Researcher: The target is a bacterial addiction module toxin of the RelE/StbE family: MDKVTKALKALNEYERKVAKLILEKIIRKDFSNLDIKKLKSREDIFRIRKGKIRIIYRIDKKGEVFILTIERRSDKTYKGL

The starting minibinder is: QSPDEQVVAALITLIRRLAGSGKSPDSAVAAFSRAWDLYSGANFNDPEQKRRALREIFEEYERWRSQ

Modelled complex:
């Protein structure tokens, strides 16, 4: 099972609503109020982060957005507890 | 390729097409919202509901594309 499929299947109800809102903003090309980081290896690849959700996308020279992957960070035992 | 993987692949393809289109952002968001709701509403333990969701996601994309 590939990583994206695993991530989407693991989303809870709240996380599905969050992912939906982020993806709607991406479709509108509205990147305001998103936690975005450029990946070191590529000038055209970015990561959006919200809670446990990560969305990786590419922007081409025309400004068109391509979703590369969607990830869910796994819950790990809370070491700081 | 499992039905869940096929549904997710279709959804990702739709998102990529909608994000890169020259069409109205509002129409693209509406098509995405319906497809996402079909995916989110599918019973994860029922393969038939997953296959139905796949078919309906494809149909939403085709309706949007033909406009």
């Amino acid at each position: 099972m590939d990583k994206v499929t695993k991530a989407l299947k693991a989303l809870n109800e709240y996380e599905r609503k969050v992912a939906k809102l982020i993806l709607e903003k991406i479709i509108r090309k509205d990147f305001s109020n998103l936690d975005i980081k450029k990946l070191k290896s590529r000038e055209d690849i970015f990561r959006i982060r919200k809670g446990k959700i990560r969305i990786i996308y590419r922007i081409d020279k025309k400004g068109e957005v391509f979703i590369l992957t969607i990830e869910r960070r796994s819950d790990k035992t809370y070491k700081g507890l | 390729q499992s039905p869940d993987e096929q549904v997710v692949a279709a959804l990702i393809t739709l998102i990529r097409r909608l994000a890169g289109s020259g069409k109205s952002p509002d129409s693209a968001v509406a098509a995405f919202s319906r497809a996402w709701d079909l995916y989110s509403g599918a019973n994860f333990n029922d393969p038939e509901q997953k296959r139905r969701a796949l078919r309906e996601i494809f149909e939403e994309y085709e309706r949007w594309r033909s406009q």

Modeller: All structures and effects on binding discussed here are inferred from predictions, not measured.

Researcher: How would you describe the impact of the binder substitutions E5K and S33D?

Modeller: Strongly negative, the prediction says, with no reliable bound pose. Binder Glu5 lies against target Met1 and Thr5, close to Asp2, and binder Ser33 hydrogen-bonds to target Lys20. Both new charges look complementary to their neighbours, so these contacts don't explain the loss.

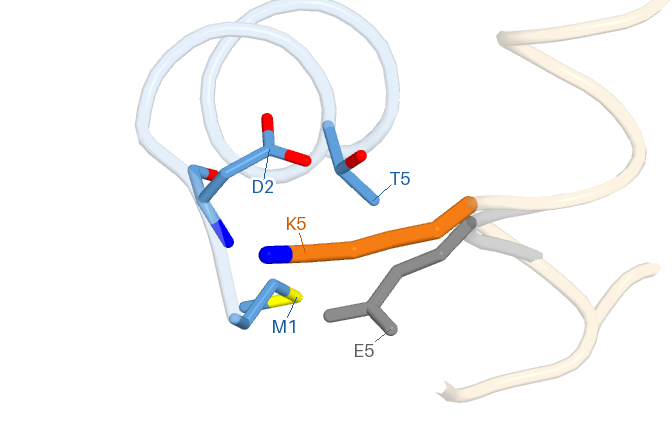
E5K overlaid on the parent's pose near target Met1, Asp2 and Thr5, with the old side chain gray, the new one orange and target residues blue. Each close-up shows one of several predicted models, with close polar atoms joined by dashes; a bond that most other predictions lack is treated as absent in the text.

Researcher: Tell me whether A28Y gains or loses affinity.

Modeller: It loses predicted affinity. Binder Ala28 only grazes target Ile27. Tyrosine packs against it, but binder Ile15 loses target Leu23, so the added bulk may disturb neighbouring packing.

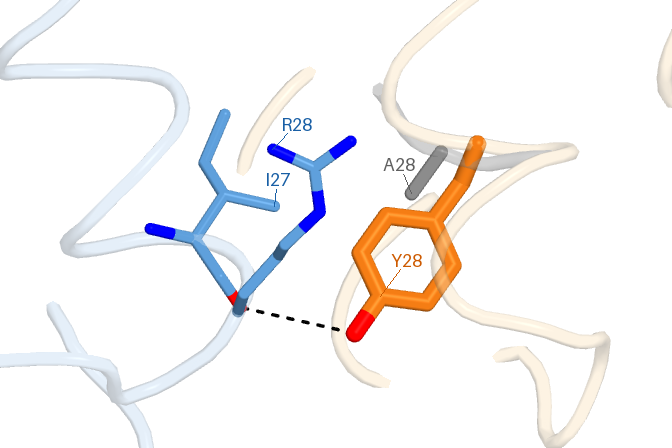
A28Y beside target Ile27 and Arg28.

Researcher: Is L18N with F32I a stronger binder than the parent sequence?

Modeller: No, it is predicted to be far weaker and cannot be placed confidently. Binder Phe32 sits against target Lys20, Leu23, Glu24 and Ile27, and binder Leu18 brushes that isoleucine. Both substitutions remove hydrophobic surface, so either could be responsible.

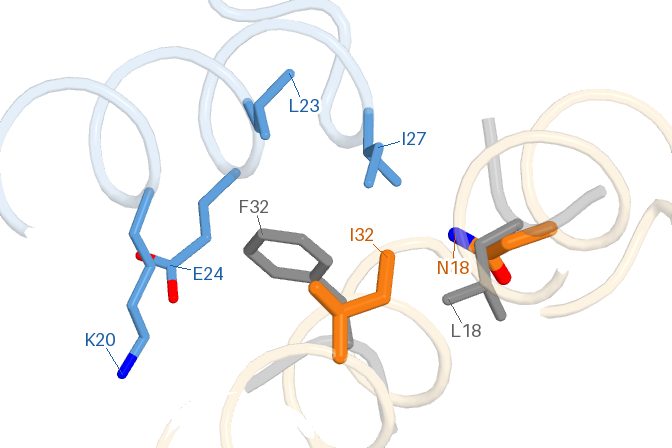
F32I and L18N with target Lys20, Leu23, Glu24 and Ile27.

Researcher: Describe the change in predicted affinity from V29M with W36K.

Modeller: It falls steeply, leaving the pose uncertain. Binder Val29 contacts target Glu24, Ile27 and Arg28, while binder Trp36 covers target Leu8, Arg16, Ala19, Lys20 and Leu23. Lysine replaces that broad ring with a positive charge beside basic residues, a plausible cost, though methionine may contribute.

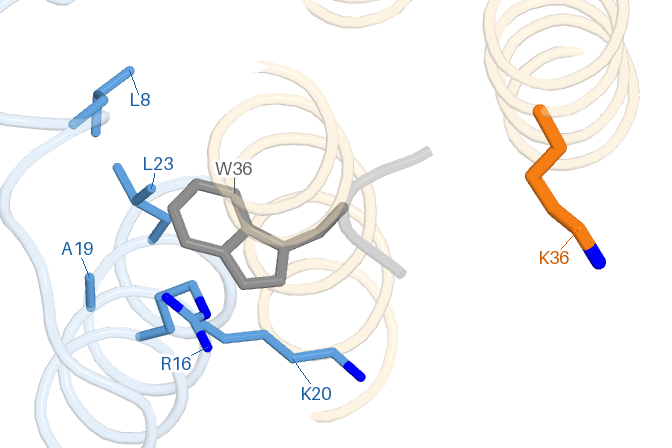
W36K overlaid on the parent's pose among target Leu8, Arg16, Ala19, Lys20 and Leu23.

Researcher: Would you keep S33V or drop it?

Modeller: Drop it; modelled binding suffers badly, and no dependable pose remains. Valine cannot make serine's hydrogen bond to target Lys20, and its branched side chain may fit poorly at this polar spot.

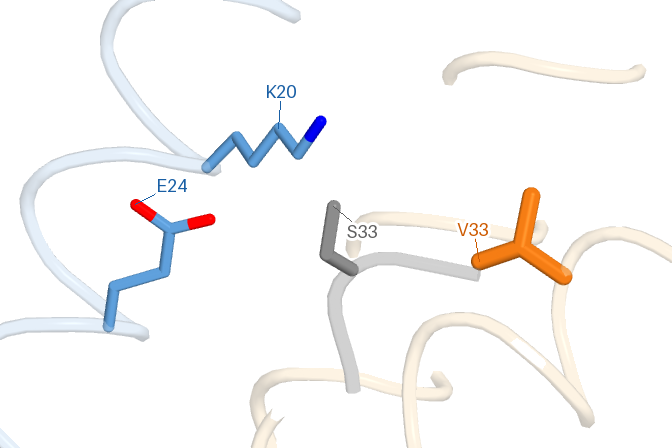
S33V overlaid on the parent's pose near target Lys20 and Glu24.

Researcher: What impact does G20Y have?

Modeller: Negligible, by prediction, so the parent sequence stays. Binder Gly20 skims target Glu64 and Val65. Tyrosine rests on target Glu64 and Phe66 and makes a backbone hydrogen bond with Val65. However, binder Pro25 and Tyr39 lose their packing on target Arg28 and Leu8 respectively, perhaps cancelling the gain.

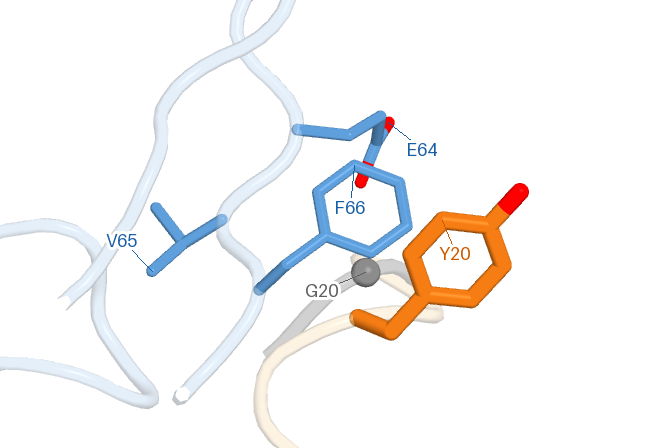
G20Y beside target Glu64, Val65 and Phe66.

Researcher: Does A19S with S66A gain or lose affinity?

Modeller: It gains predicted affinity and becomes the parent sequence. Binder Ala19 touches target Ile27 and Val65; serine instead meets Phe66 and Ile67 on the target's strand, hydrogen-bonding to the Ile67 backbone. Binder Gly20 also gains a backbone bond to target Val65. Binder position 66 makes no lasting contact either way, so Ser19 is the likelier explanation, but this step doesn't separate them.

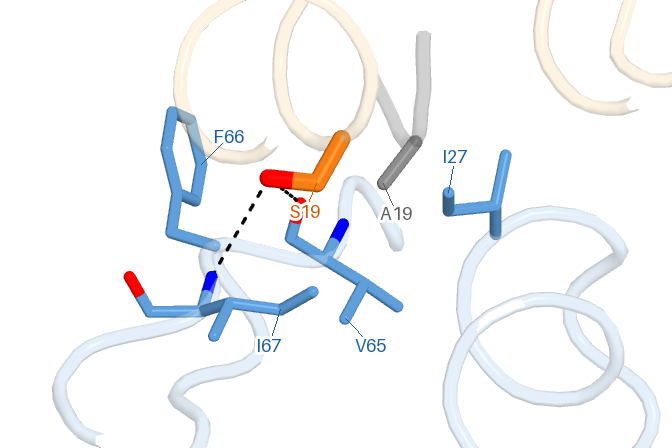
A19S with target Ile27, Val65, Phe66 and Ile67.

Researcher: Is F32W stronger than this new parent sequence?

Modeller: No, it is computed to be much weaker, without a trustworthy pose. Binder Phe32 nestles against the target helix around Leu23 and Ile27, where tryptophan's larger ring probably doesn't fit.

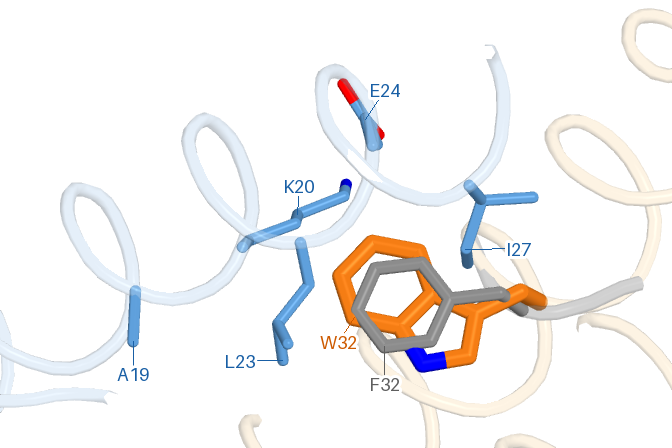
F32W against target Ala19, Lys20, Leu23, Glu24 and Ile27.

Researcher: How does predicted affinity change with Y39D?

Modeller: It falls sharply, and the binder's placement becomes unclear. Binder Tyr39 leans on target Leu8 and Arg16 and hydrogen-bonds to the Leu8 backbone. Aspartate might attract the arginine, but probably cannot compensate for losing the ring and its hydroxyl donor.

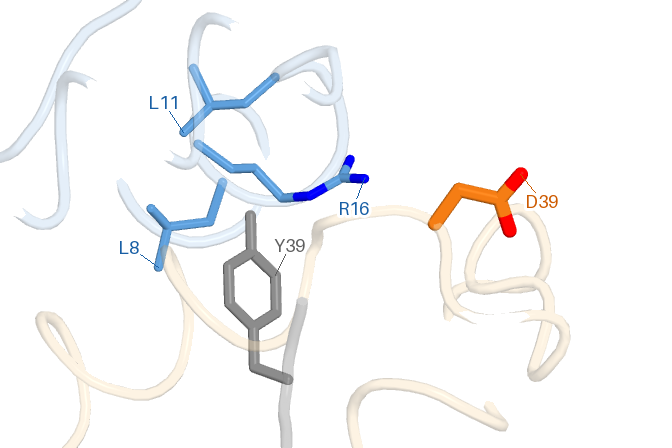
Y39D overlaid on the parent's pose near target Leu8, Leu11 and Arg16.

Researcher: Would you keep or drop S19I?

Modeller: Drop it; predicted binding suffers. Isoleucine reaches target Ile26, Ile27, Val65 and Ile67, but the serine's hydrogen bond disappears, as does binder Gly20's bond to target Val65. Bonding to this strand seems worth more than extra hydrophobic bulk.

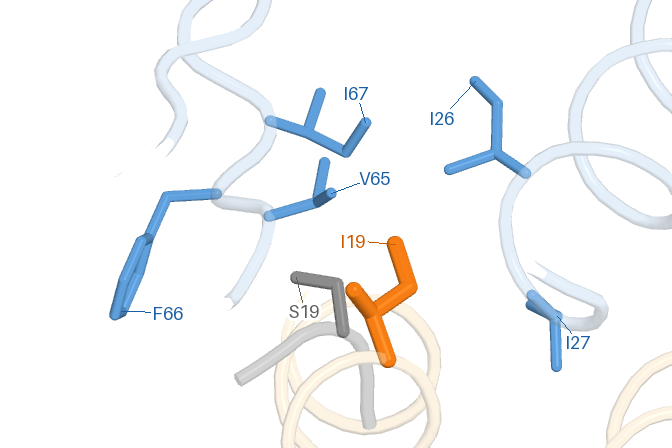
S19I among target Ile26, Ile27, Val65, Phe66 and Ile67.

Researcher: How would you describe the impact of D37N?

Modeller: Positive, according to the prediction, so it joins the parent sequence. Binder Asp37's salt bridge with target Lys20 becomes a neutral hydrogen bond. Elsewhere, binder Glu5 gains a bond to the backbone of target Asp2, while binder Ile12 loses target Val4, Thr5 and Leu8. The binder may settle differently, but the contacts don't clearly explain the benefit.

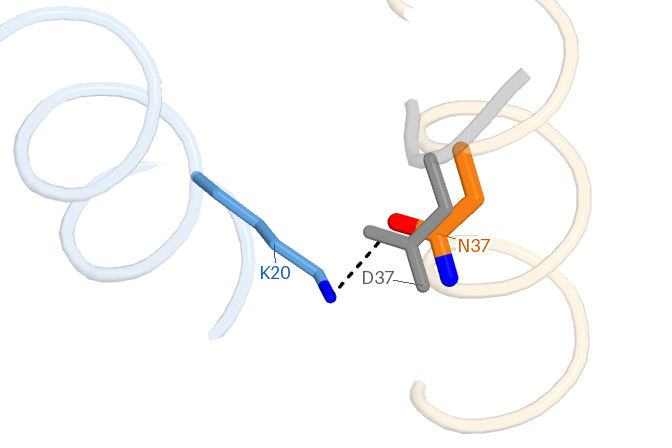
D37N beside target Lys20.

Researcher: Tell me whether I12F gains or loses affinity.

Modeller: Neither; predicted affinity is about unchanged, and Ile12 stays. Phenylalanine retains the contact with target Ile67 and adds Val4 and Ile70, but binder Arg16 loses its salt bridge to target Glu64, possibly offsetting the extra packing.

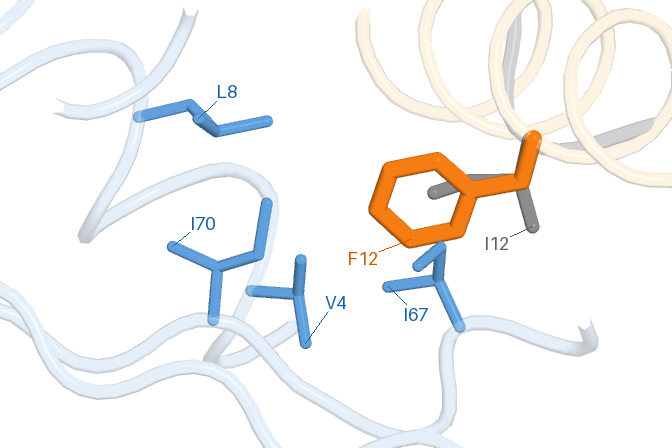
I12F with target Val4, Leu8, Ile67 and Ile70.

Researcher: Is F32W with S40D stronger than the parent sequence?

Modeller: No, far weaker in the model, with no convincing pose. Binder Ser40 hardly reaches target Arg16, whereas binder Phe32 fits against target Leu23, Glu24 and Ile27. F32W alone is already damaging, and an acid near the arginine doesn't rescue it.

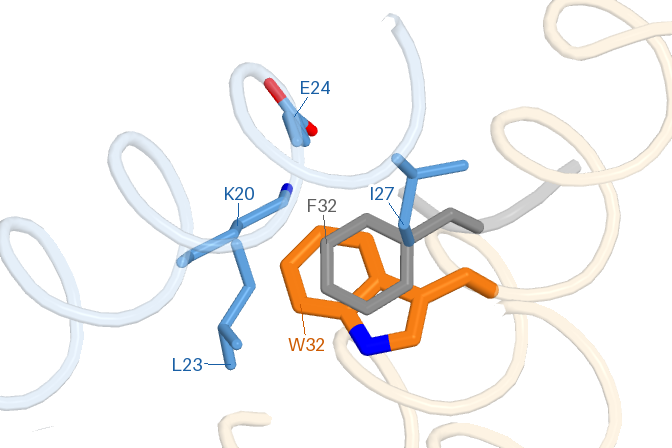
F32W beside target Lys20, Leu23, Glu24 and Ile27.

Researcher: Describe the change in predicted affinity from V7L.

Modeller: It rises, and Leu7 is carried forward. Neither valine nor leucine contacts the target steadily here. Binder Leu18 gains packing on target Ile27, while binder Arg16 loses its salt bridge with target Glu64. The benefit is presumably indirect, perhaps reflecting leucine's greater preference for helices.

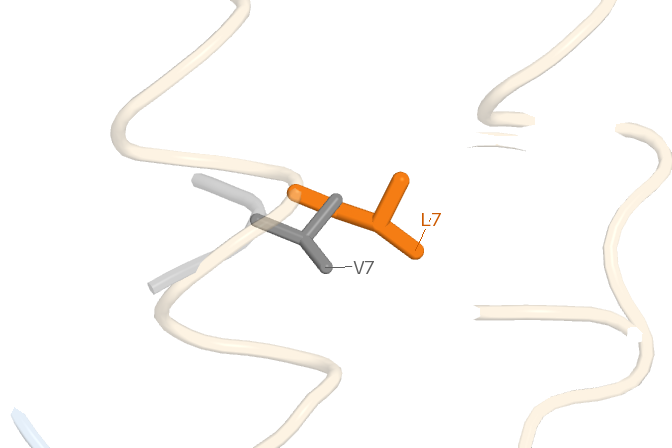
V7L, with no target residue close enough to draw.

Researcher: Would you keep F44Y or drop it?

Modeller: Either way; expected binding hardly shifts, so the parent sequence stands. Phe44, in a binder loop, touches target Lys9, while tyrosine has no consistent contact. That suggests this contact contributes little.

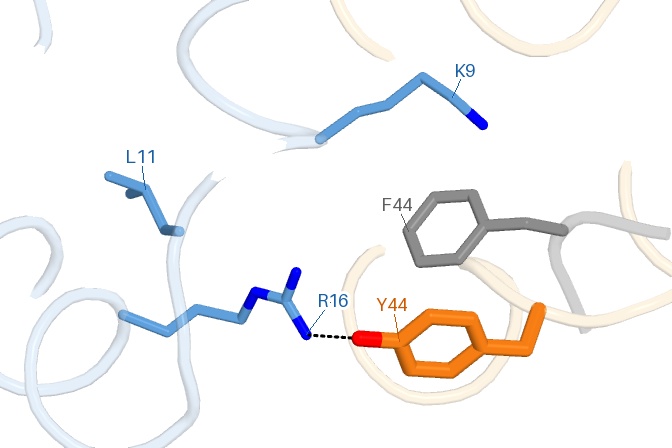
F44Y with target Lys9, Leu11 and Arg16.

Researcher: What is the impact of I15E with V29I?

Modeller: Very negative in the prediction, which finds no secure pose. Binder Ile15 sits among target Leu23, Ile27, Val65 and Ile67, where burying a charge should be costly. Enlarging binder Val29 against target Glu24, Ile27 and Arg28 may also hurt.

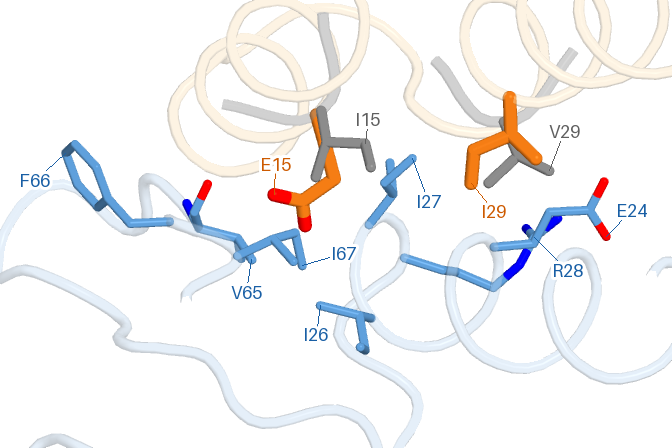
I15E and V29I overlaid on the parent's pose, with target residues including Glu24, Ile27, Arg28, Val65 and Ile67.

Researcher: Does I15M with V29P gain or lose affinity?

Modeller: It loses a great deal of predicted affinity, and its pose is unreliable. Methionine stays hydrophobic but changes the shape facing target Leu23 and Ile67. Proline may distort the binder's second helix where Val29 meets target Ile27. Their effects can't be separated.

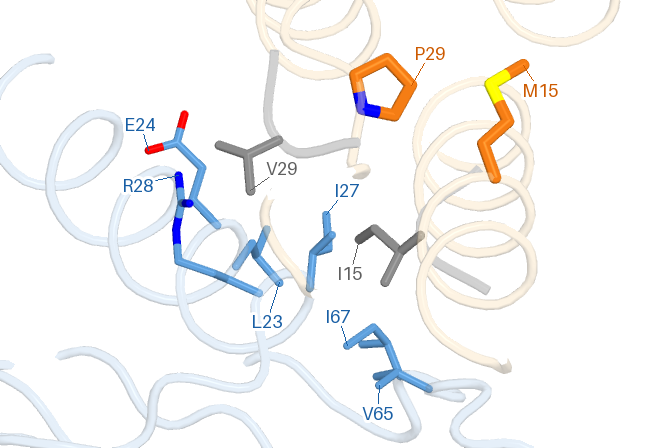
I15M and V29P overlaid on the parent's pose near target Leu23, Glu24, Ile27, Arg28, Val65 and Ile67.

Researcher: Is V8L with V29D stronger than the parent sequence?

Modeller: No, it is expected to be much weaker, with no well-defined pose. Aspartate at binder position 29 would face hydrophobic Ile27 and acidic Glu24 on the target, which may outweigh attraction to Arg28. Leucine could also crowd binder Val8's site against target Thr5 and Leu8.

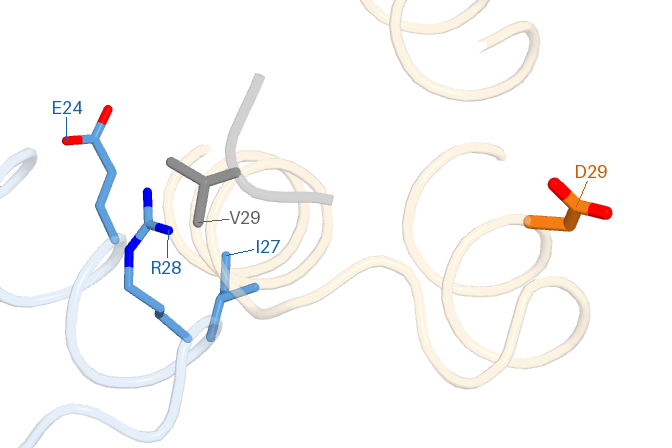
V29D overlaid on the parent's pose near target Glu24, Ile27 and Arg28.

Researcher: How does predicted affinity respond to W36E with N37M?

Modeller: It drops a long way, and the binder can't be positioned reliably. Binder Trp36's ring spans target Arg16, Ala19, Lys20 and Leu23, and binder Asn37 hydrogen-bonds to that lysine. This step removes both ring and amide, and glutamate's complementary charge apparently cannot compensate.

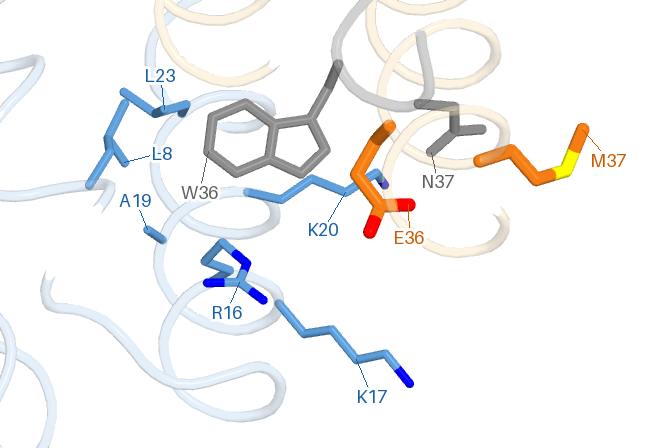
W36E and N37M with target Leu8, Arg16, Lys17, Ala19, Lys20 and Leu23.

Researcher: Which design is best overall?

Modeller: The one carrying V7L, A19S, D37N and S66A, predicted to bind far better than the start, with a confidently modelled interface: QSPDEQLVAALITLIRRLSGSGKSPDSAVAAFSRAWNLYSGANFNDPEQKRRALREIFEEYERWRAQ

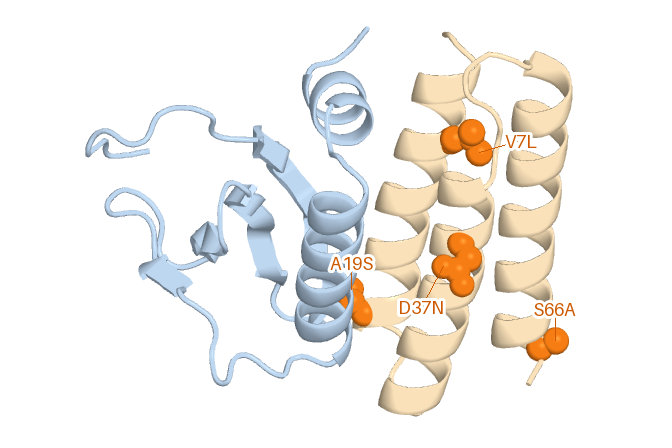
The whole final complex, with the target pale blue, the binder pale orange and side chains that differ from the start as orange spheres.

Researcher: What does this target want from a binder?

Modeller: The predictions favor a hydrophobic core of binder Ile15, Val29, Phe32 and Trp36, covering the target helix around Leu23 and Ile27 and the adjacent Val65 and Ile67. Position 32 prefers phenylalanine to tryptophan. The case for branched aliphatic residues at 15 and 29 and a broad ring at 36 rests on contacts and paired substitutions, so it is less certain.

Around that core, they favor neutral hydrogen-bonding groups: binder Ser33 and Asn37 facing target Lys20, and a small Ser19 against the target strand, where it bonds to the Val65 backbone in the final model. They also favor binder Leu7, away from the target, and tyrosine over aspartate at 39, although Tyr39 isn't among the final contacts.

They argue against bulky replacements at binder positions 19, 28 and 32, valine at 33, and probably charges or proline in the core. Larger rings at 12 and 20 add contacts without improving predicted binding.